Student: How does a small protein grip a site where greasy side chains such as F50, W56 and W64 lie near acidic D59 and E62? The target is a YybH family protein from Phenylobacterium sp., and the binder has 71 residues.

Target: MQAEQTRAESEIRAALDDWAGARRAKNADRVLAHFADDEVQFVMAPPLQFSGANAWGKDALEAWFATFDGPIGFEMAQLRVVASEEVAFCHFLGRLSATAVNGGPFSVWNRVTLGLRKIDGRWLIAHPTSPCRSIWTAVSGLRSIWSPNAGPPPASPEVHPRPDVSARRTRPGHRGRERRPGR

Starting binder: SLFARIMEVLRENDGEFTEESKELVKELRERMLEKSKDNPKFRRAVRRMTNATLVRFYDEFRGFNDITDVD

Here is the predicted structure of the unmutated complex.
Amino acid sequence: MQAEQTRAESEIRAALDDWAGARRAKNADRVLAHFADDEVQFVMAPPLQFSGANAWGKDALEAWFATFDGPIGFEMAQLRVVASEEVAFCHFLGRLSATAVNGGPFSVWNRVTLGLRKIDGRWLIAHPTSPCRSIWTAVSGLRSIWSPNAGPPPASPEVHPRPDVSARRTRPGHRGRERRPGR
Amino acid sequence: SLFARIMEVLRENDGEFTEESKELVKELRERMLEKSKDNPKFRRAVRRMTNATLVRFYDEFRGFNDITDVD
């Protein structure tokens, strides 16, 4: 049990590293390969969720990539993984940094939770969700001021960062002053 | 606003697209294409999206930068 959980966590961290690399490379097919065929994503308006091949889609991801000039920076801070042999969840603070077409450079932090399943020997994302960070920080400048590294990290196993109420420019699969965080 | 009306019509119809919401989404798509004349990759992707995908994309990224700020 402990050895199996340790192997599962190691495999999940490797899969998430590849997923992050795919995002940095703007490689839509490689990003989508990390998702289960029956993945579910929640949305703000009815039908409140999308599943399967239509949960996000290659065209939407390519449109999002096309809103940035040059490479995308993506970091996962304080990644925690809880896994059994076939089911897992994880959470982290994700940092997206990029240069927006006609908007200049920016950096934003998001809360992320992923549900994962092991399917045919691969750990795949079955349910990504991110609280709407842009509800509370409608201006992207406010989000770029805050950092999880504002104080030193704890020396012992980390507690979750305290939620704060910060939000409002949306981001892909991720997700403000406008009432609807883009999720 | 256009997007608010789209969401209202979708809400009234349990997330199903009607002739009215299809016309409203057509207008949204046209505005996004008009604002992105110098971004061919973005335009190709927007043209290929289904109505459902376009609504989700806009909901996620409205106001994120100039080319998704059309409402």
């Amino acid at each position: 049990m402990q050895a199996e959980q340790t192997r599962a966590e190691s495999e999940i961290r490797a899969a998430l590293d590849d997923w992050a690399g795919a995002r940095r490379a703007k490689n839509a097919d490689r990003v989508l390969a990390h998702f289960a065929d029956d993945e579910v994503q929640f949305v703000m308006a009815p039908p409140l969720q999308f599943s399967g091949a239509n949960a996000w889609g290659k065209d939407a991801l390519e449109a999002w990539f096309a809103t940035f000039d040059g490479p995308i920076g993506f970091e996962m801070a304080q990644l925690r993984v809880v896994a059994s042999e076939e089911v897992a969840f994880c959470h982290f603070l994700g940092r997206l940094s990029a240069t927006a077409v006609n908007g200049g450079p920016f950096s934003v932090w998001n809360r992320v939770t992923l549900g994962l399943r092991k399917i045919d020997g691969r750990w795949l994302i079955a349910h990504p969700t991110s609280p709407c960070r842009s509800i509370w920080t409608a201006v992207s400048g406010l989000r770029s001021i805050w950092s999880p590294n504002a104080g030193p990290p704890p020396a012992s196993p980390e507690v979750h960062p305290r939620p704060d109420v910060s939000a409002r420019r949306t981001r892909p699969g991720h997700r403000g002053r406008e009432r609807r965080p883009g999720r | 606003s256009l997007f608010a009306r789209i969401m209202e019509v979708l809400r009234e119809n349990d997330g199903e697209f009607t002739e009215e919401s299809k016309e409203l989404v057509k207008e949204l798509r046209e505005r996004m294409l008009e604002k992105s004349k110098d971004n061919p990759k973005f335009r190709r992707a927007v043209r290929r999206m289904t109505n459902a995908t376009l609504v989700r994309f806009y909901d996620e990224f409205r106001g994120f930068n100039d080319i998704t700020d059309v409402d």

Tutor: It must cover nonpolar surface without burying unpartnered charges. Every structure and binding outcome here is a model's prediction, not a measurement. Each mutant is compared with the parent, the best design so far.

Student: What about A to T at position 45 with R to K at position 48? Binder A45 meets target D59, E62 and A63, and R48 forms a salt bridge with that aspartate.

Tutor: The mutant comes out far behind in the prediction, with no reliable placement. Threonine may crowd the target helix, or lysine may bridge less well.

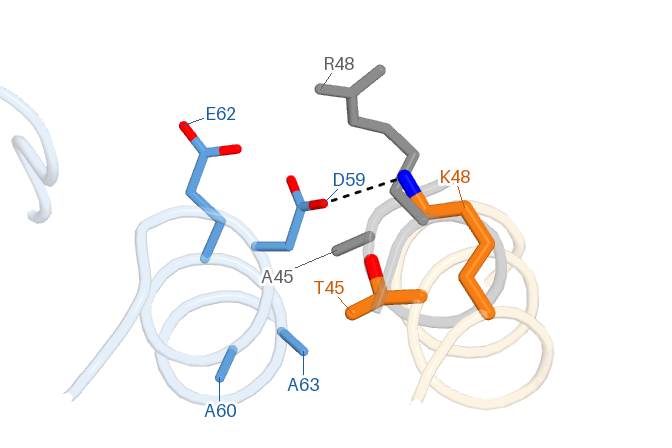
A to T at position 45 and R to K at position 48 near target D59, E62 and A63, with old side chains gray, new ones orange and target residues blue. Each close-up shows one of several predicted models, with close polar atoms joined by dashes; some don't hold up in repeat predictions, and the text doesn't count them.

Student: And A to V at position 45 with F to L at position 61? Binder F61 lies against target W56 and W64.

Tutor: A large predicted loss. Valine loses target E62, leucine trades target W56 for H174, and binder R48 and M49 leave target D59. Extra bulk at 45 may pry the helices apart, though leucine could share the blame.

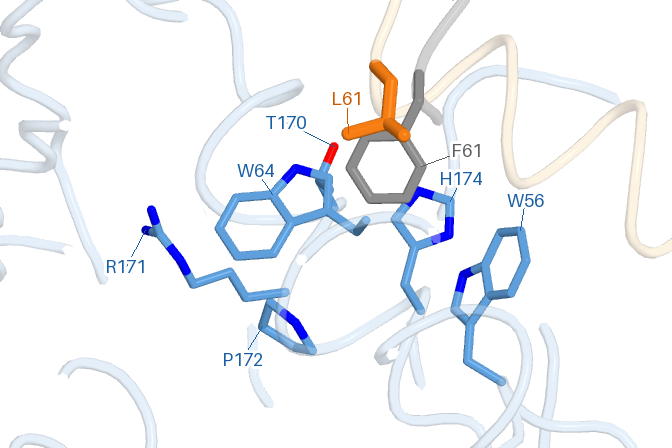
F to L at position 61, with target W56, W64 and H174.

Student: R to Y at position 62? This binder loop arginine has no lasting target contact.

Tutor: That is expected to be a weaker binder. Tyrosine finds no steady partner either, and binder R56 slips off target W56. The contacts don't explain why.

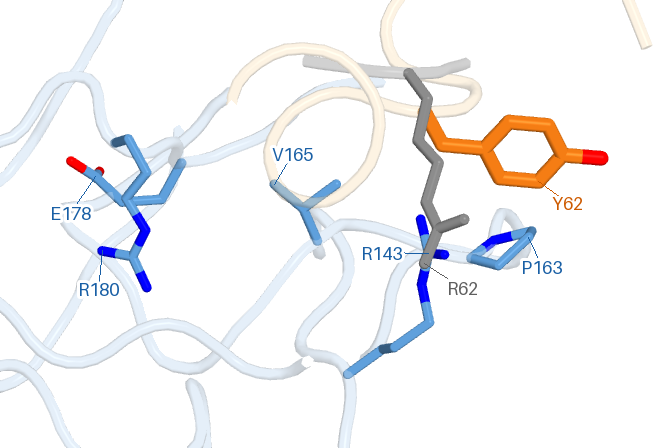
R to Y at position 62, with target R143, E178 and R180.

Student: G to L at position 15 with T to V at position 53? The binder's loop glycine grazes target P47, and its helix 4 threonine brushes target W56 and A60.

Tutor: A large predicted loss, with no dependable bound arrangement. Glycine allows backbone angles that leucine resists, but either substitution could be responsible.

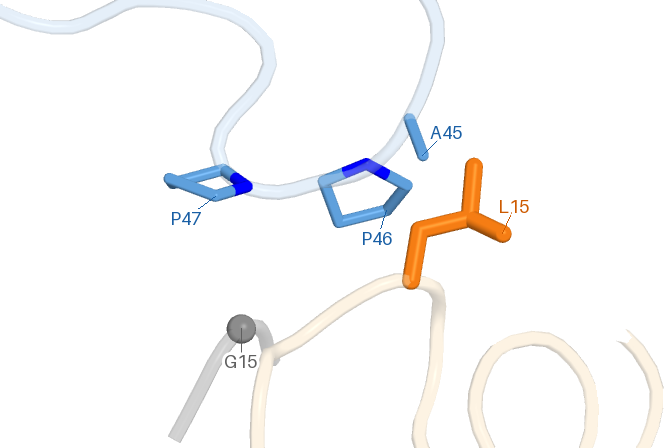
G to L at position 15, overlaid on the parent's pose near target P46 and P47.

Student: F to I at position 42 with F to S at position 64? Binder F42 covers target A63, A66 and T67, while F64 meets target F68 and F106.

Tutor: This falls far behind in the prediction and cannot be placed with confidence. Removing both rings probably sacrifices too much nonpolar surface.

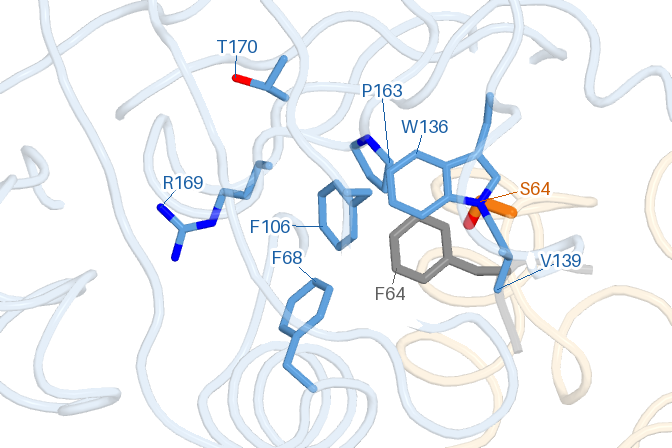
F to S at position 64, with target F68, F106 and W136.

Student: What about T to V at position 53 alone, at that light contact with target W56 and A60?

Tutor: A much weaker binder is expected, again without a trustworthy placement. Valine has nearly threonine's shape, so the hydroxyl may matter, perhaps within the binder itself. This substitution could account for the earlier paired loss without any help from position 15.

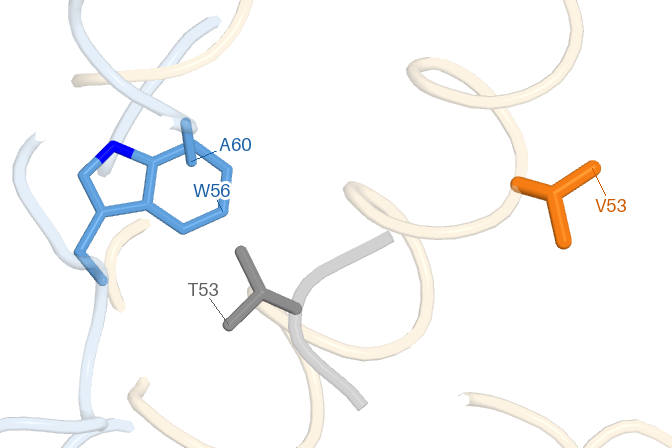
T to V at position 53, overlaid on the parent's pose near target W56 and A60.

Student: F to M at position 42, replacing the ring over target A63, A66 and T67?

Tutor: The predicted loss is large. Methionine reaches the same residues, but the binder moves, and its N65 replaces I67 against target T67. A flat, rigid ring seems to seat better here than a flexible chain.

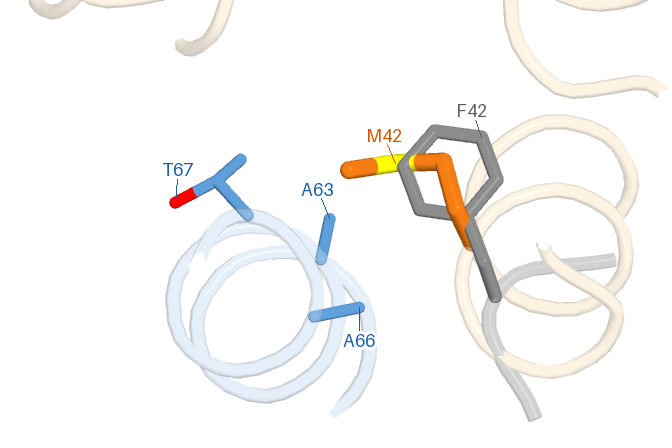
F to M at position 42, with target A63, A66 and T67.

Student: F to H at position 61, where the binder's ring touches target W56 and W64?

Tutor: It comes out ahead in the prediction and becomes the parent. Histidine keeps target W64 and releases W56 as the binder resettles. A smaller, more polar ring may suit this spot, though the contacts alone don't show why.

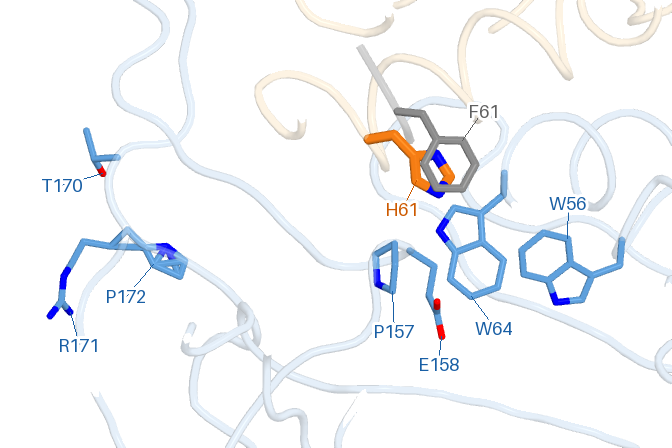
F to H at position 61, with target W56 and W64.

Student: N to K at position 39 with H to M at position 61? Binder N39 hydrogen-bonds to the backbone of target A66, and H61 rests on target W64.

Tutor: A large predicted loss. Lysine moves to target V101, methionine meets target W64 and T67, and binder R56 loses its hydrogen bond to the backbone of target A55. Giving up either the amide or the ring could be the cause.

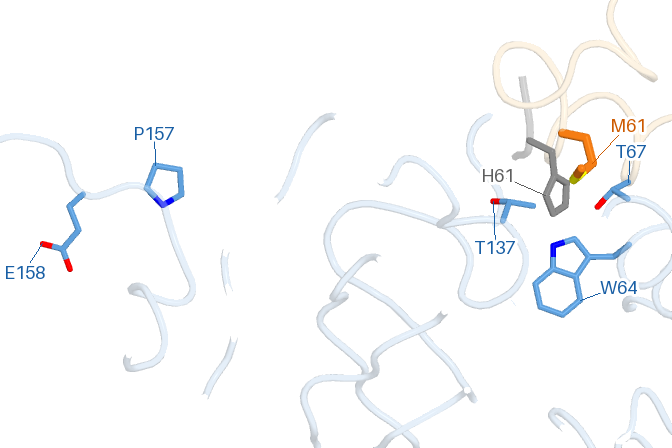
H to M at position 61, with target W64 and T67.

Student: A to G at position 45 with R to A at position 56? Binder A45 faces target D59, E62 and A63. Binder R56 touches target V43 and F50 and hydrogen-bonds to Q41 and the A55 backbone.

Tutor: A predicted gain, so both carry forward. Glycine only skims target D59 and A63, while alanine contacts target V43, F50 and W56. Binder M7 adds target P46, and binder E60 pairs with target R133. Smaller residues may allow a better fit, but neither earns the credit alone.

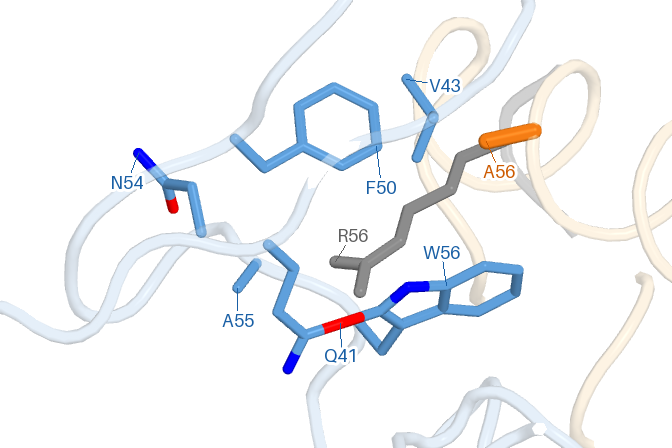
R to A at position 56, with target V43, F50 and W56.

Student: D to V at position 59 with F to Q at position 64? Binder D59 grazes target M44 and A45, and F64 now only brushes target W136.

Tutor: The prediction is about level, and the parent stays. Valine meets target M44 and makes a backbone hydrogen bond to target R175, glutamine makes only glancing contacts, and binder E60 loses target R133. These changes may cancel.

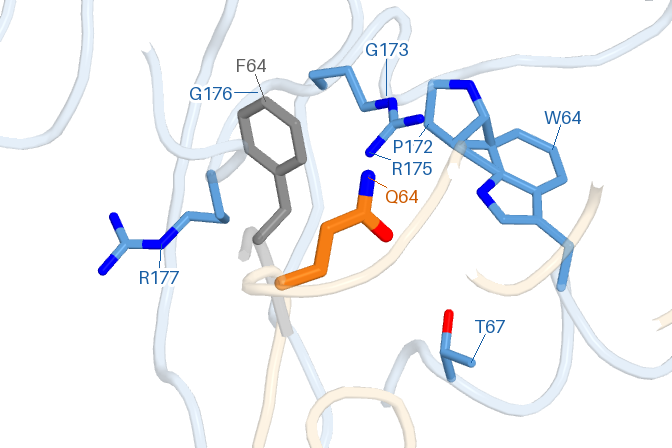
F to Q at position 64, with target W64 and G173.

Student: N to W at position 39 with F to K at position 42? The binder's asparagine bonds to target A66's backbone, and its phenylalanine covers target A63 and T67.

Tutor: This mutant lands far behind in the prediction, with no credible docking. Tryptophan probably cannot reproduce the hydrogen bond, and lysine brings charge to a largely nonpolar patch.

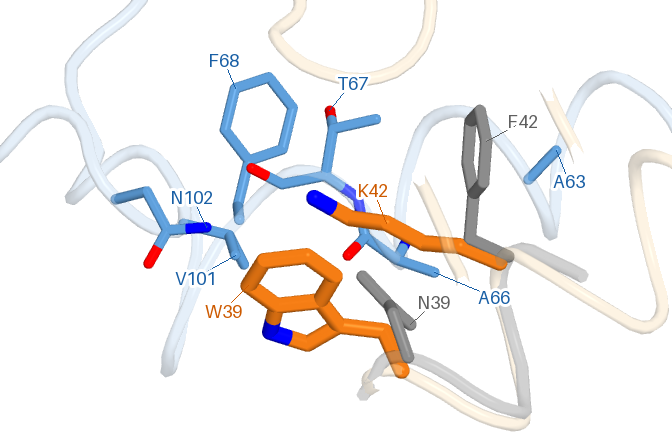
N to W at position 39 and F to K at position 42, overlaid on the parent's pose near target A63, A66 and T67.

Student: R to N at position 48 with E to Y at position 60? Binder R48 bridges to target D59. Binder E60 touches target W56 and pairs with R133, R175 and R177.

Tutor: Expect a weaker binder. Asparagine still touches target D59, but binder M49 leaves it, and tyrosine merely grazes target W56, W64 and R177. Losing the charge pairs is a plausible cause.

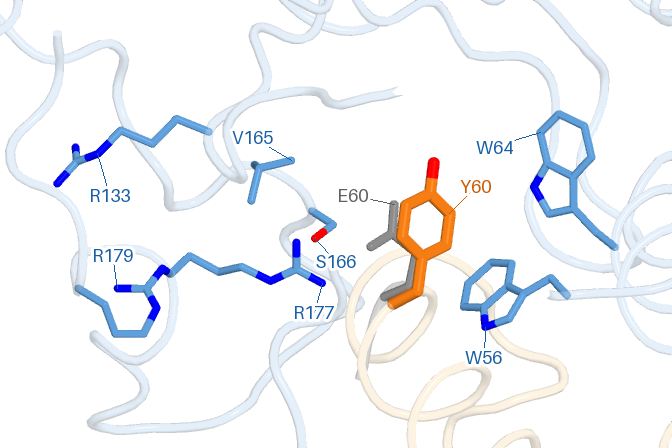
E to Y at position 60, with target W56, R133 and R177.

Student: N to R at position 39 with F to R at position 64, replacing the bond to target A66 and the light touch on target W136?

Tutor: It comes out behind in the prediction. Binder R39 goes to target V101 and R64 has no stable partner, although binder D66 gains a hydrogen bond to target N102. As with lysine, the lost bond at 39 may be costly.

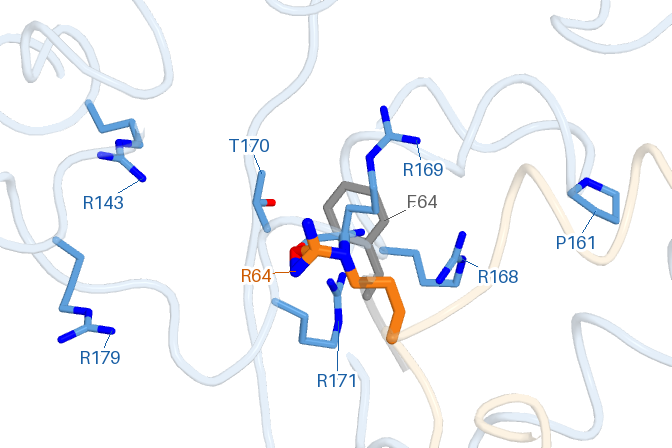
F to R at position 64, with target R143, R169 and R171.

Student: G to S at position 45 with H to F at position 61? The binder's glycine skims target D59 and A63, and its histidine meets target W64.

Tutor: A predicted loss. Serine presses on target D59 and A63, and phenylalanine regains target W56. The result fits the earlier preference for histidine, so serine's share is unclear.

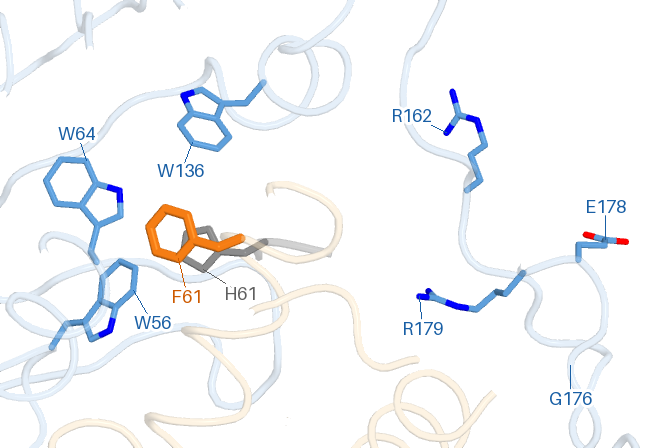
H to F at position 61, with target W56 and W64.

Student: L to Y at position 10 with D to E at position 59? Binder L10 sits against target P46, and D59 lightly touches target M44 and A45.

Tutor: This is predicted to be a weaker binder. Tyrosine spans target A45 and P46, and glutamate contacts M44 and hydrogen-bonds to the A45 backbone of the target. Binder E60 loses target R133. The longer side chains may displace the binder despite their added contacts.

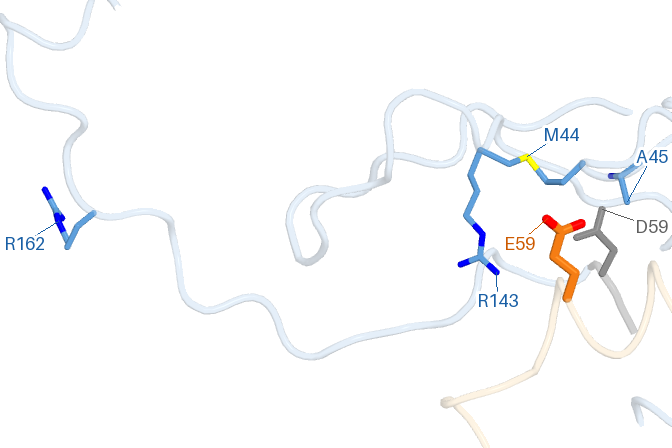
D to E at position 59, with target M44 and A45.

Student: F to Y at position 42 with I to Y at position 67? Binder F42 covers target A63 and T67, and I67 also leans on target T67.

Tutor: The pair comes out ahead in the prediction and is kept. Binder Y42 preserves the ring's contacts, Y67 brushes target T67, V101 and N102, and binder E60 loses target R133. Hydroxyls may suit this partly polar edge, but neither substitution is isolated.

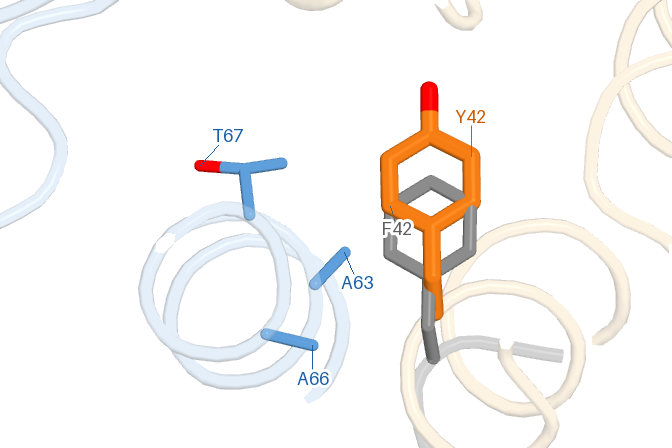
F to Y at position 42, with target A63, A66 and T67.

Student: Which design is best overall?

Tutor: That one, carrying Y42, G45, A56, H61 and Y67. It has a confidently modelled interface and is far ahead of the start in the prediction.

Final binder: SLFARIMEVLRENDGEFTEESKELVKELRERMLEKSKDNPKYRRGVRRMTNATLVAFYDEHRGFNDYTDVD

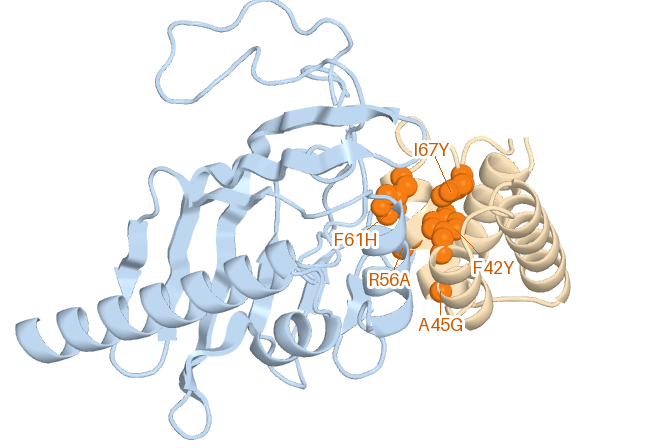
The final complex, with the target pale blue, the binder pale orange and substituted side chains as orange spheres.

Student: So what does this target want?

Tutor: The predictions favor rings along its helix: binder Y42 over target A63 and T67, F57 against target A60, A63 and W64, and H61 beside target W64 and W136. Nonpolar binder M7 and L10 cover target P46, while binder M49 meets target D59 and A60.

They also favor keeping N39 for the backbone of target A66, R48 for target D59, and threonine at 53. Small residues do well together at 45, facing the target helix, and 56, facing target V43 and F50. Binder E60's salt bridge with target R133 appears dispensable.

The predictions argue against methionine at 42, valine at 53 and tyrosine at 62. Less certainly, since these come in pairs, they suggest avoiding branched residues at 45, long or bulky ones at 39, and nonaromatic ones at 61.